# Mutating a nanobody against a maleylpyruvate isomerase domain

The starting design was a 113-residue nanobody that lay across a largely helical patch of a bacterial mycothiol-dependent maleylpyruvate isomerase metal-binding domain-containing protein.

Target: MTFEEQIQQLEHCVEAFAGSIALLDERLMLTKVTNWTARDIVAHLIGWNRYIVRGGGQILLSELPFYDVDPGPDYSNVNAALVREYADTDRSALLQSLNASARELTSFLRALDPGAWDRDFGVRHKGETLTVKSTVDDPIADYRHHRAQLEEFRSRAGVQDAPPPGRGDGA

Starting nanobody: DVQLVESGGGLVQPGGSLRLSCAASESTISNYIMAWYRQGPGEQRELVAVILPSGLQVYADSVKGRFTISRDNAKNMVYLLMSNLRPEDTAVYYCNRVLGEPWGQGTQVTVSS

The two are predicted to dock like this:
């Protein structure tokens, strides 16, 4: 997958996830999907968009990203802090912040020299090389995972896509 | 090719301050992540700070809290404000985009009592 293709894939994943959030009313935004509400999931993703920009900058400096120093099991401490910082009661505000933070991330990636994308700057974490590319692979998977969770949640809650004009499913 | 001219170095006592300047020949640097590097005697050139087109700044741990990178895109300038200088900050300082070429001549910073 090329550098530009991966950026476009990230943009697509963000758009698809935001679309799933847009189908929830404010009550369903605050209902538990898992141990997190949809609001918590959006806050988590906003935070990681911004953390990856700063962490990517640290990788360029041959530094371990700050969130990898002592993340706790499955990054639980990091995620709890992000949920506390970015959660908002207003779905529209959350979606605006999600889209803004995603643009911050894609702008950072597009400002990189192509040779920097998967370059080994000497950063190691748990025996693995961290590159800017490898830090972007994680959020793509995370967006897909959370979108699948939301789709299952909407199905259980009976939330459906709007029917096309002039056609009613089940009518 | 982007030409880069660093200036503002000098001899300073520990705890002192200096402001380095980097003049770029082309306005297109506003679209790049710009960086300051330094190279001490017998050492490899190392990145110490980057500034994104957005203005977001990231610093190496060794200079965090003491150095400030900034840019003035209207003037095609990048700056490094260095405070609380230490002898280990002694180096030739260069600016460039990350992985950029060519390099300028750099500007010497010497910190000694």
């Amino acid at each position: 997958m090329t550098f530009e293709e991966q950026i476009q894939q990230l943009e697509h994943c963000v758009e698809a996830f935001a679309g799933s959030i847009a189908l929830l009313d404010e009550r369903l935004m605050l209902t538990k999907v898992t141990n997190w509400t949809a609001r918590d999931i959006v806050a988590h993703l906003i935070g990681w968009n911004r953390y990856i920009v700063r962490g990517g900058g640290q990788i360029l400096l041959s530094e371990l990203p700050f969130y990898d120093v002592d993340p706790g099991p499955d990054y639980s401490n990091v995620n709890a802090a992000l949920v506390r910082e970015y959660a908002d009661t207003d779905r529209s505000a959350l979606l605006q912040s999600l889209n803004a933070s995603a643009r911050e991330l894609t702008s950072f990636l597009r400002a990189l020299d192509p040779g920097a994308w998967d370059r080994d700057f000497g950063v190691r974490h748990k025996g693995e090389t961290l590159t800017v590319k490898s830090t972007v692979d994680d959020p793509i998977a995370d967006y897909r995972h959370h979108r699948a969770q939301l789709e299952e949640f909407r199905s259980r809650a009976g939330v459906q896509d709007a029917p096309p004009p002039g056609r009613g499913d089940g009518a | 090719d982007v030409q880069l001219v660093e200036s503002g170095g000098g001899l300073v006592q520990p705890g002192g301050s200096l402001r380095l300047s980097c003049a770029a020949s082309e306005s297109t640097i506003s679209n790049y992540i710009m960086a300051w590097y330094r190279q001490g005697p017998g050492e490899q050139r190392e990145l110490v700070a980057v500034i994104l087109p957005s203005g977001l700044q990231v610093y190496a741990d060794s200079v965090k809290g003491r150095f400030t990178i900034s840019r003035d895109n209207a003037k095609n300038m990048v700056y490094l404000l260095m405070s609380n200088l230490r002898p280990e900050d002694t180096a030739v300082y260069y600016c460039n985009r990350v992985l950029g070429e060519p390099w300028g001549q750099g500007t010497q910073v010497t910190v000694s009592s």

Numbering is sequential along each chain, without an antibody scheme. The binder's CDR2 and framework L47 covered the target helix spanning V53 to L61, while binder I33, L52 and P53 met a second helix around target F108 and A111. In CDR3, V98 touched target L60, and L99 reached target G115, A116 and R119. Framework D61 made a backbone hydrogen bond to target E63, despite their like charges.

All structures and binding outcomes here were computed, not measured. Each variant was compared with its parent, the best design up to that point.

## I33R, L52I, P53A

I33 sat against target L60, F108, A111 and L112, with L52 on target F108 and P53 on target A111. With these mutations, the predicted complex was far weaker. No reliable pose emerged. Arginine's charge probably suited the greasy patch poorly, though any of the three could have contributed.

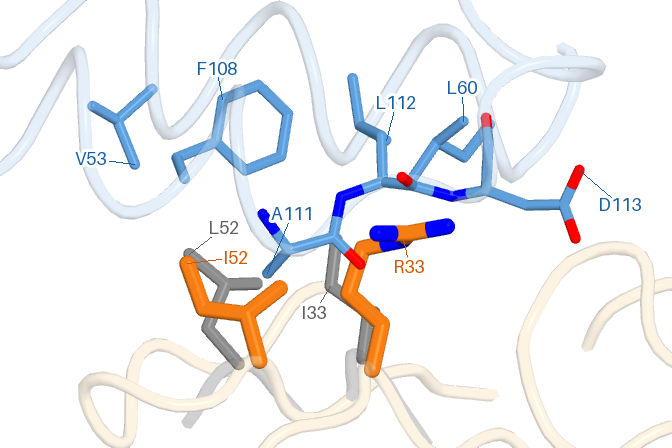
I33R and L52I overlaid on the parent's pose near target L60, F108 and L112, with old side chains gray, new ones orange and target residues blue. In every panel, a dashed line is a polar contact in that particular model; only those that persist from model to model count as bonds in the text.

## N31G, Y32K, E101G

N31 and Y32 grazed target A111, and E101 had no consistent contact. In the model, the mutations left binding about the same, so the parent stayed. G31 and K32 still only brushed A111, suggesting these side chains contributed little.

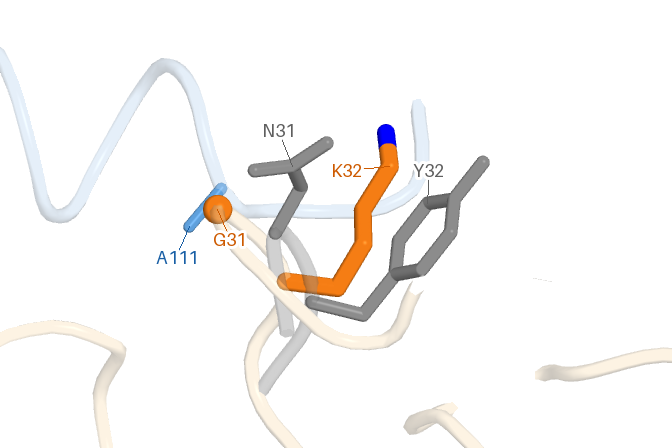
N31G and Y32K beside target A111.

## T28S, N31G, Y59H

T28 was off the interface, N31 skimmed target A111, and Y59 skimmed target L61. This variant was a stronger predicted binder and became the parent. H59 added a faint touch on target E63, too little to explain the gain or credit one mutation.

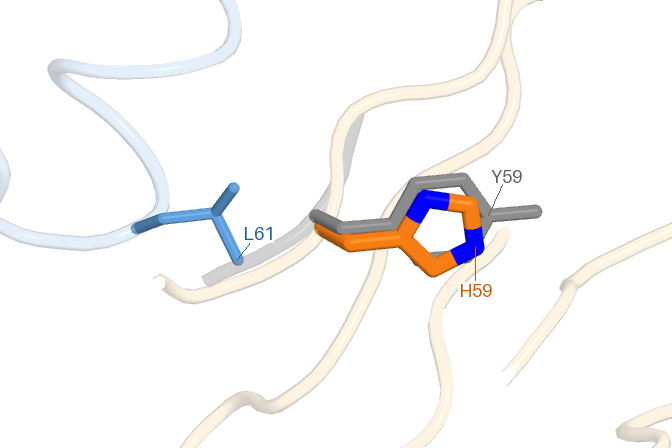
Y59H beside target L61.

## S30E, Y32K, H59Y

S30 and Y32 had no lasting contacts in this parent, while H59 brushed target L61 and E63. The variant was predicted to bind worse and was dropped. Y59 kept those touches, K32 grazed target A111, and binder R97 gained a salt bridge to target D113. The contacts did not explain the loss.

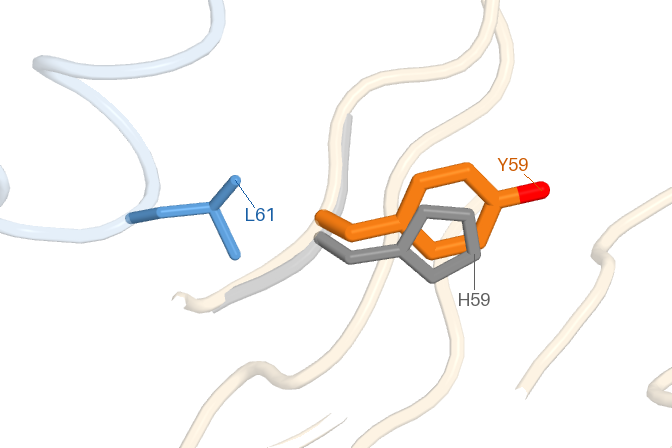
H59Y next to target L61.

## S28N, V58L, L99F

S28 lay clear of the target, V58 rested on target G57, Q58 and L61, and L99 met target G115, A116 and R119. Modelled binding was much looser, with no dependable pose. Enlarging two contact residues may have crowded the interface.

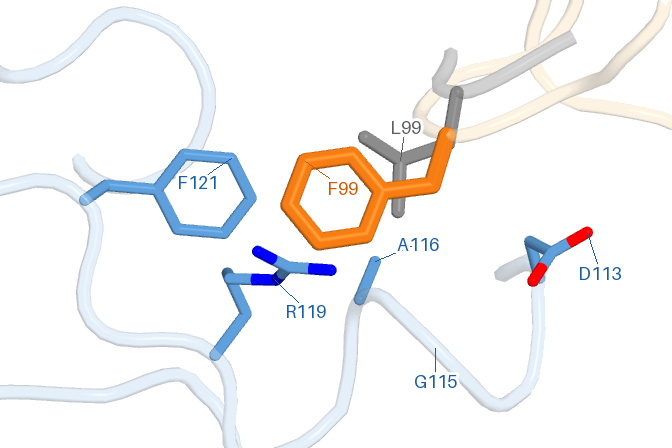
L99F near target G115, A116, R119 and F121.

## L52M, L56R, H59G

L52 leaned on target F108, L56 on target R54, and H59 lightly on target L61 and E63. Once these were introduced, the predicted complex was much weaker and its arrangement uncertain. R56 could have repelled target R54, while glycine may have loosened the binder's strand.

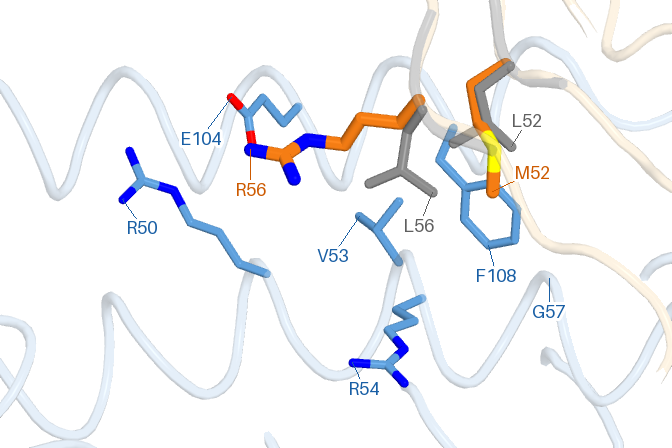
L56R and L52M near target R50, V53, R54 and F108.

## G31L, V50S, L99D

G31 grazed target A111, V50 grazed target G57 and L61, and L99 lay against target G115, A116 and R119. The mutations appeared to leave the modelled binder far worse, without a credible pose. Serine and aspartate gave up nonpolar surface, a cost that nearby target R119 apparently could not offset.

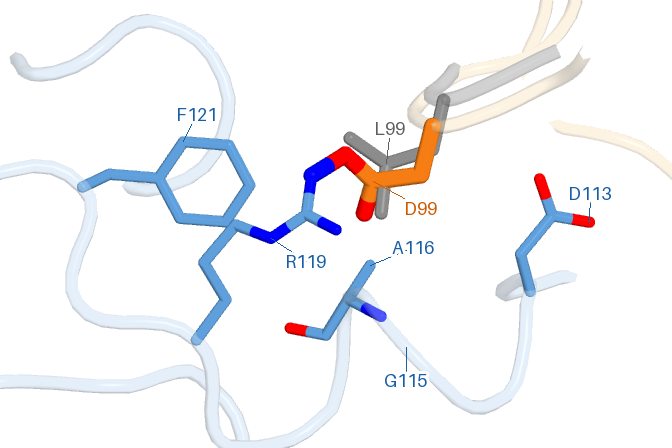
L99D near target D113, A116 and R119.

## G31M, I33Y, V50T

I33 nestled against target F108, A111 and L112, while G31 skimmed target A111 and V50 skimmed target G57 and L61. This was a much weaker predicted binder and could not be placed reliably. Tyrosine may have been too bulky for the space isoleucine filled.

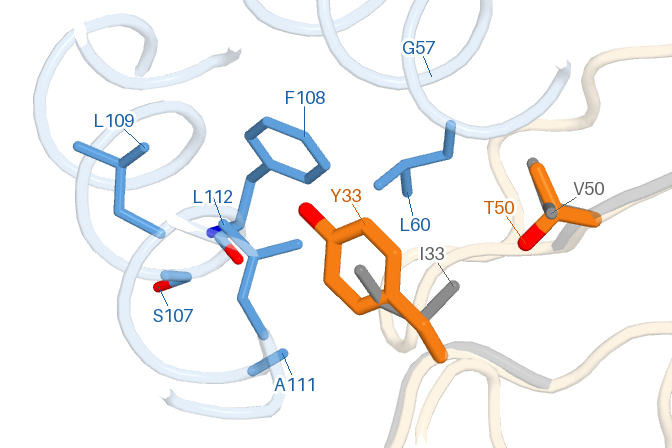
I33Y and V50T overlaid on the parent's pose near target G57, L60, F108 and L112.

## Y32K, L52A, L56I

Y32 made no regular contact, L52 touched target F108, and L56 touched target R54. The variant was predicted to bind better and became the parent.

A52 only brushed target V53 and F108, I56 settled on target V53, and K32 grazed target A111. Binder L47 gained contact with target L60, binder S54 with target E104, and binder V58 with target R54. A smaller residue at 52 and a β-branched one at 56 plausibly let CDR2 sit closer, though neither was tested alone.

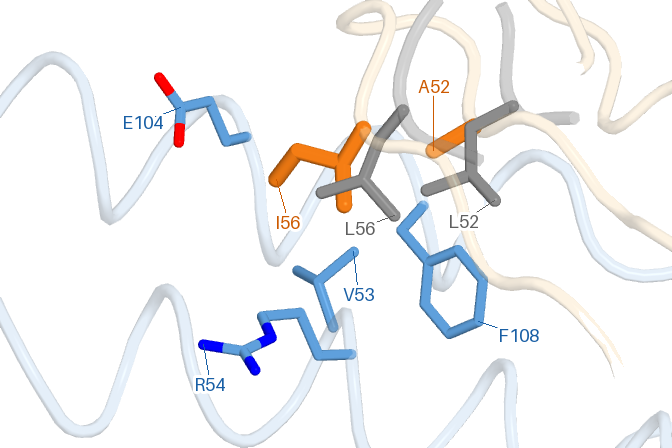
L56I and L52A near target V53, R54, E104 and F108.

## G55D, I56L, H59Y

G55 had no persistent contact, I56 rested on target V53, and H59 brushed target L61 and E63. Computed binding was far looser, and no convincing pose formed. Reverting positions 56 and 59 may have undone the fit of CDR2.

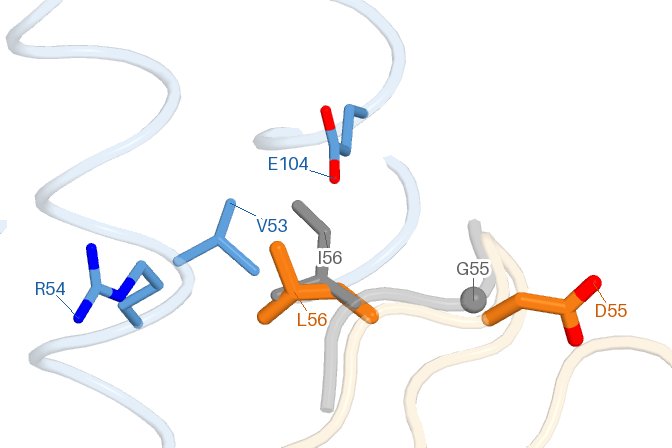
I56L and G55D near target V53, R54 and E104.

## I33W, V50T, I56V

I33 contacted target F108, A111 and L112, V50 sat on target G57, and I56 on target V53. With these changes, the predicted complex was far weaker and its pose unresolved. Tryptophan probably overfilled its site, while the other mutations reduced nonpolar surface.

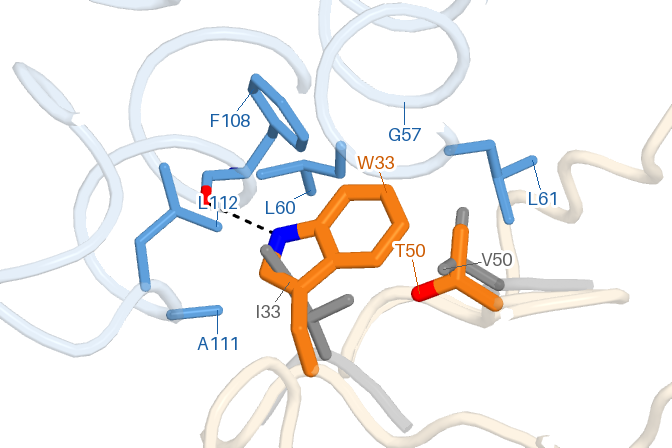
I33W and V50T near target G57, L60, F108 and L112.

## S30E, G55D, E101R

None of the original residues touched the target consistently. In the model, the mutations improved binding, and this variant became the parent. The new side chains also stayed off the interface, but binder P53 gained contact with target F108. The effect was perhaps indirect, through loop shape or charge. S30E and G55D had each appeared in a losing variant, so those losses did not rule them out.

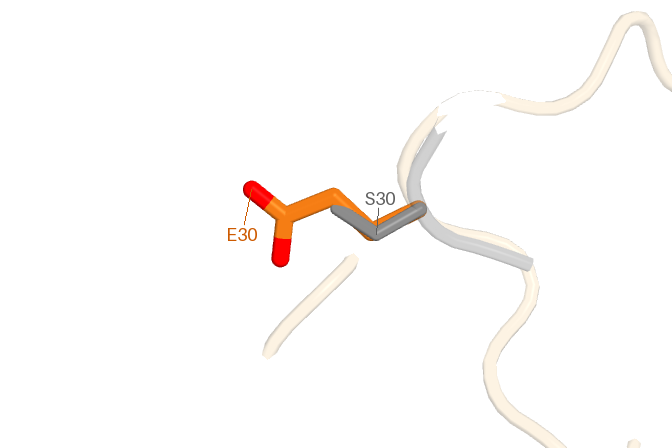
S30E, with no target residue close enough to draw.

## P53H, V58P, V98P

P53 lay on target S107, F108 and A111, V58 on target R54, G57, Q58 and L61, and V98 on target L60. This variant was a far weaker predicted binder, with no trustworthy pose. Proline lacks a backbone NH and restricts geometry, so the new prolines may have distorted both contact segments.

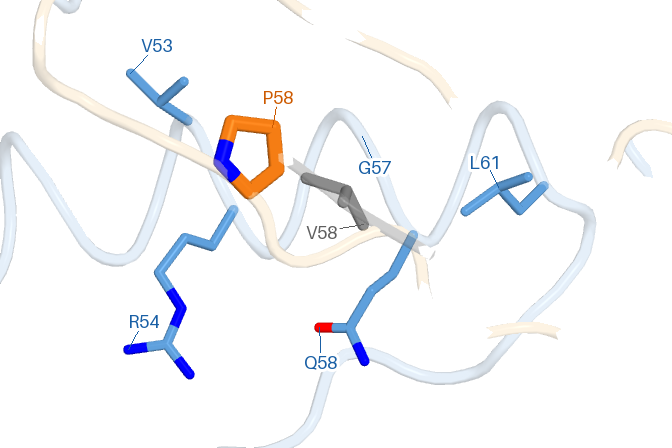
V58P overlaid on the parent's pose near target R54, G57, Q58 and L61.

## I33L, P53S, V98P

I33 and P53 shared target F108 and A111, and V98 met target L60. The variant was expected to bind much worse, and its placement was uncertain. Leucine preserved hydrophobicity, but its different branching, the lost ring at 53 or the new proline could each have spoiled the fit.

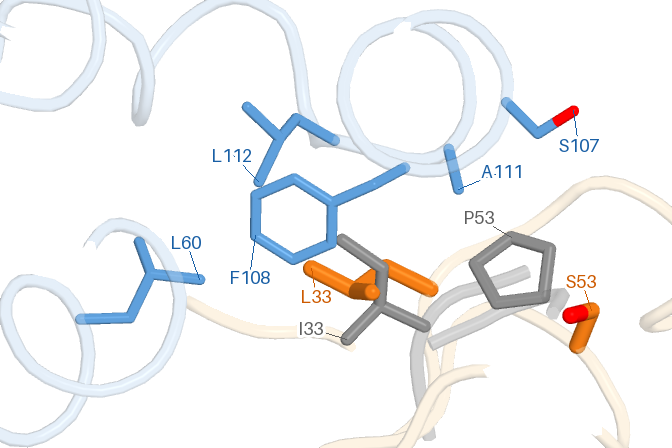
I33L and P53S near target S107, F108, A111 and L112.

## I56L, V98I, L99F

I56 touched target V53, V98 touched target L60, and L99 touched target G115, A116 and R119. Predicted binding was much looser, although a pose remained. L56 reached target V53 and R54, I98 stayed on target L60, and F99 traded target G115 and R119 for L60 and F121. Shape seemed to matter more than added hydrophobic bulk.

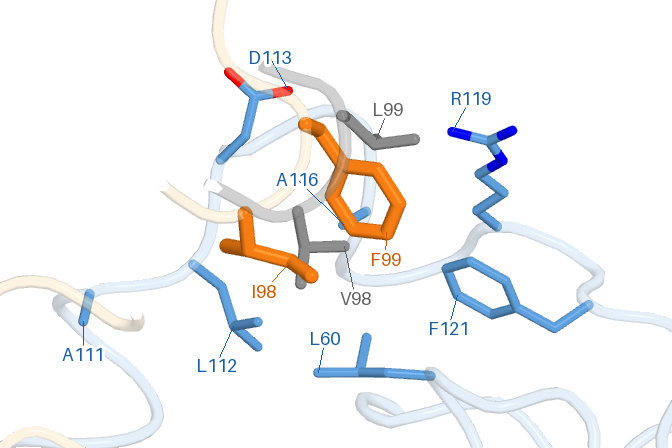
L99F and V98I near target L60, A116, R119 and F121.

## I56L, Q57E, H59Y

I56 sat on target V53, Q57 was off the interface, and H59 skimmed target L61 and E63. With these mutations, the modelled complex was far weaker. L56 again spanned target V53 and R54, E57 found no partner, and Y59 brushed only target L61. These small shifts hardly explained the drop, but I56L and H59Y had each repeatedly accompanied losses.

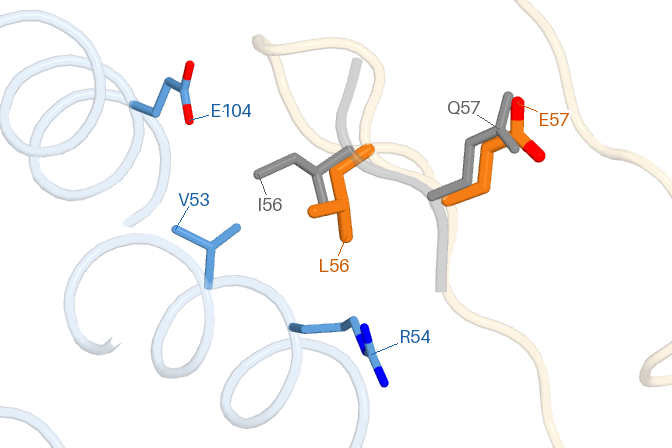
I56L and Q57E near target V53, R54 and E104.

## G31V, I33W, A52T

G31 grazed target A111, I33 lay against target F108, A111 and L112, and A52 brushed target V53 and F108. The modelled binder appeared far worse and had no settled pose. All three mutations added bulk around target F108 and A111, probably more than would fit.

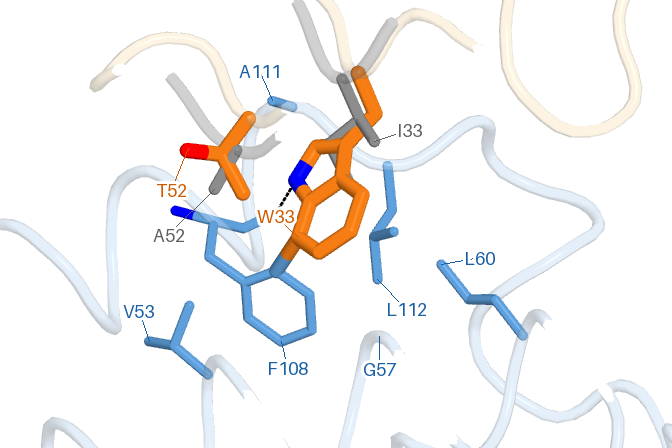
I33W and A52T near target V53, L60, F108 and L112.

## The resulting design

The best design was the S30E, G55D, E101R variant, which also carried T28S, N31G, Y32K, L52A, L56I and Y59H. Its predicted binding was far better than the start's, with a confidently modelled interface.

Final nanobody: DVQLVESGGGLVQPGGSLRLSCAASESSIEGKIMAWYRQGPGEQRELVAVIAPSDIQVHADSVKGRFTISRDNAKNMVYLLMSNLRPEDTAVYYCNRVLGRPWGQGTQVTVSS

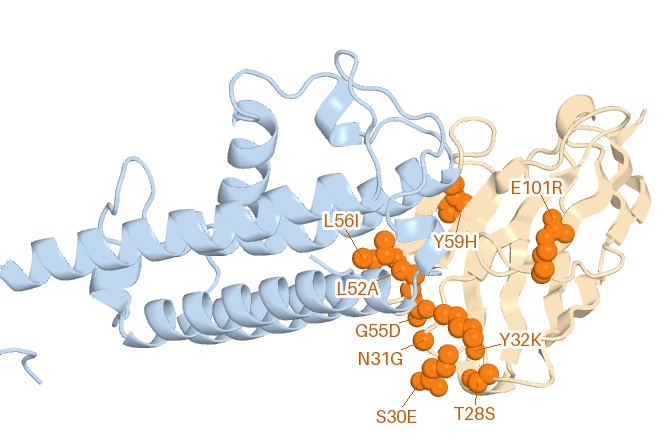
The final complex, with the target pale blue, the binder pale orange and side chains differing from the start as orange spheres.

## What the predictions favor

The predictions favor compact, nonpolar binder side chains: I33 and P53 around target F108 and A111, L47 and V98 on target L60, I56 on target V53, V58 along target R54 to L61, and L99 against target G115, A116 and R119. Binder S54 against target E104 and the backbone hydrogen bond between binder D61 and target E63 complete the interface.

They also lean toward keeping V50, a small residue at 52 and histidine at 59, with new charges confined to peripheral positions such as 30, 32, 55 and 101. They disfavor variants with aromatics or charges at 33 and 99, prolines at 58 or 98, polar residues at 50, or a return to leucine at 56. Because mutations always came in groups, each single-position preference remains an inference.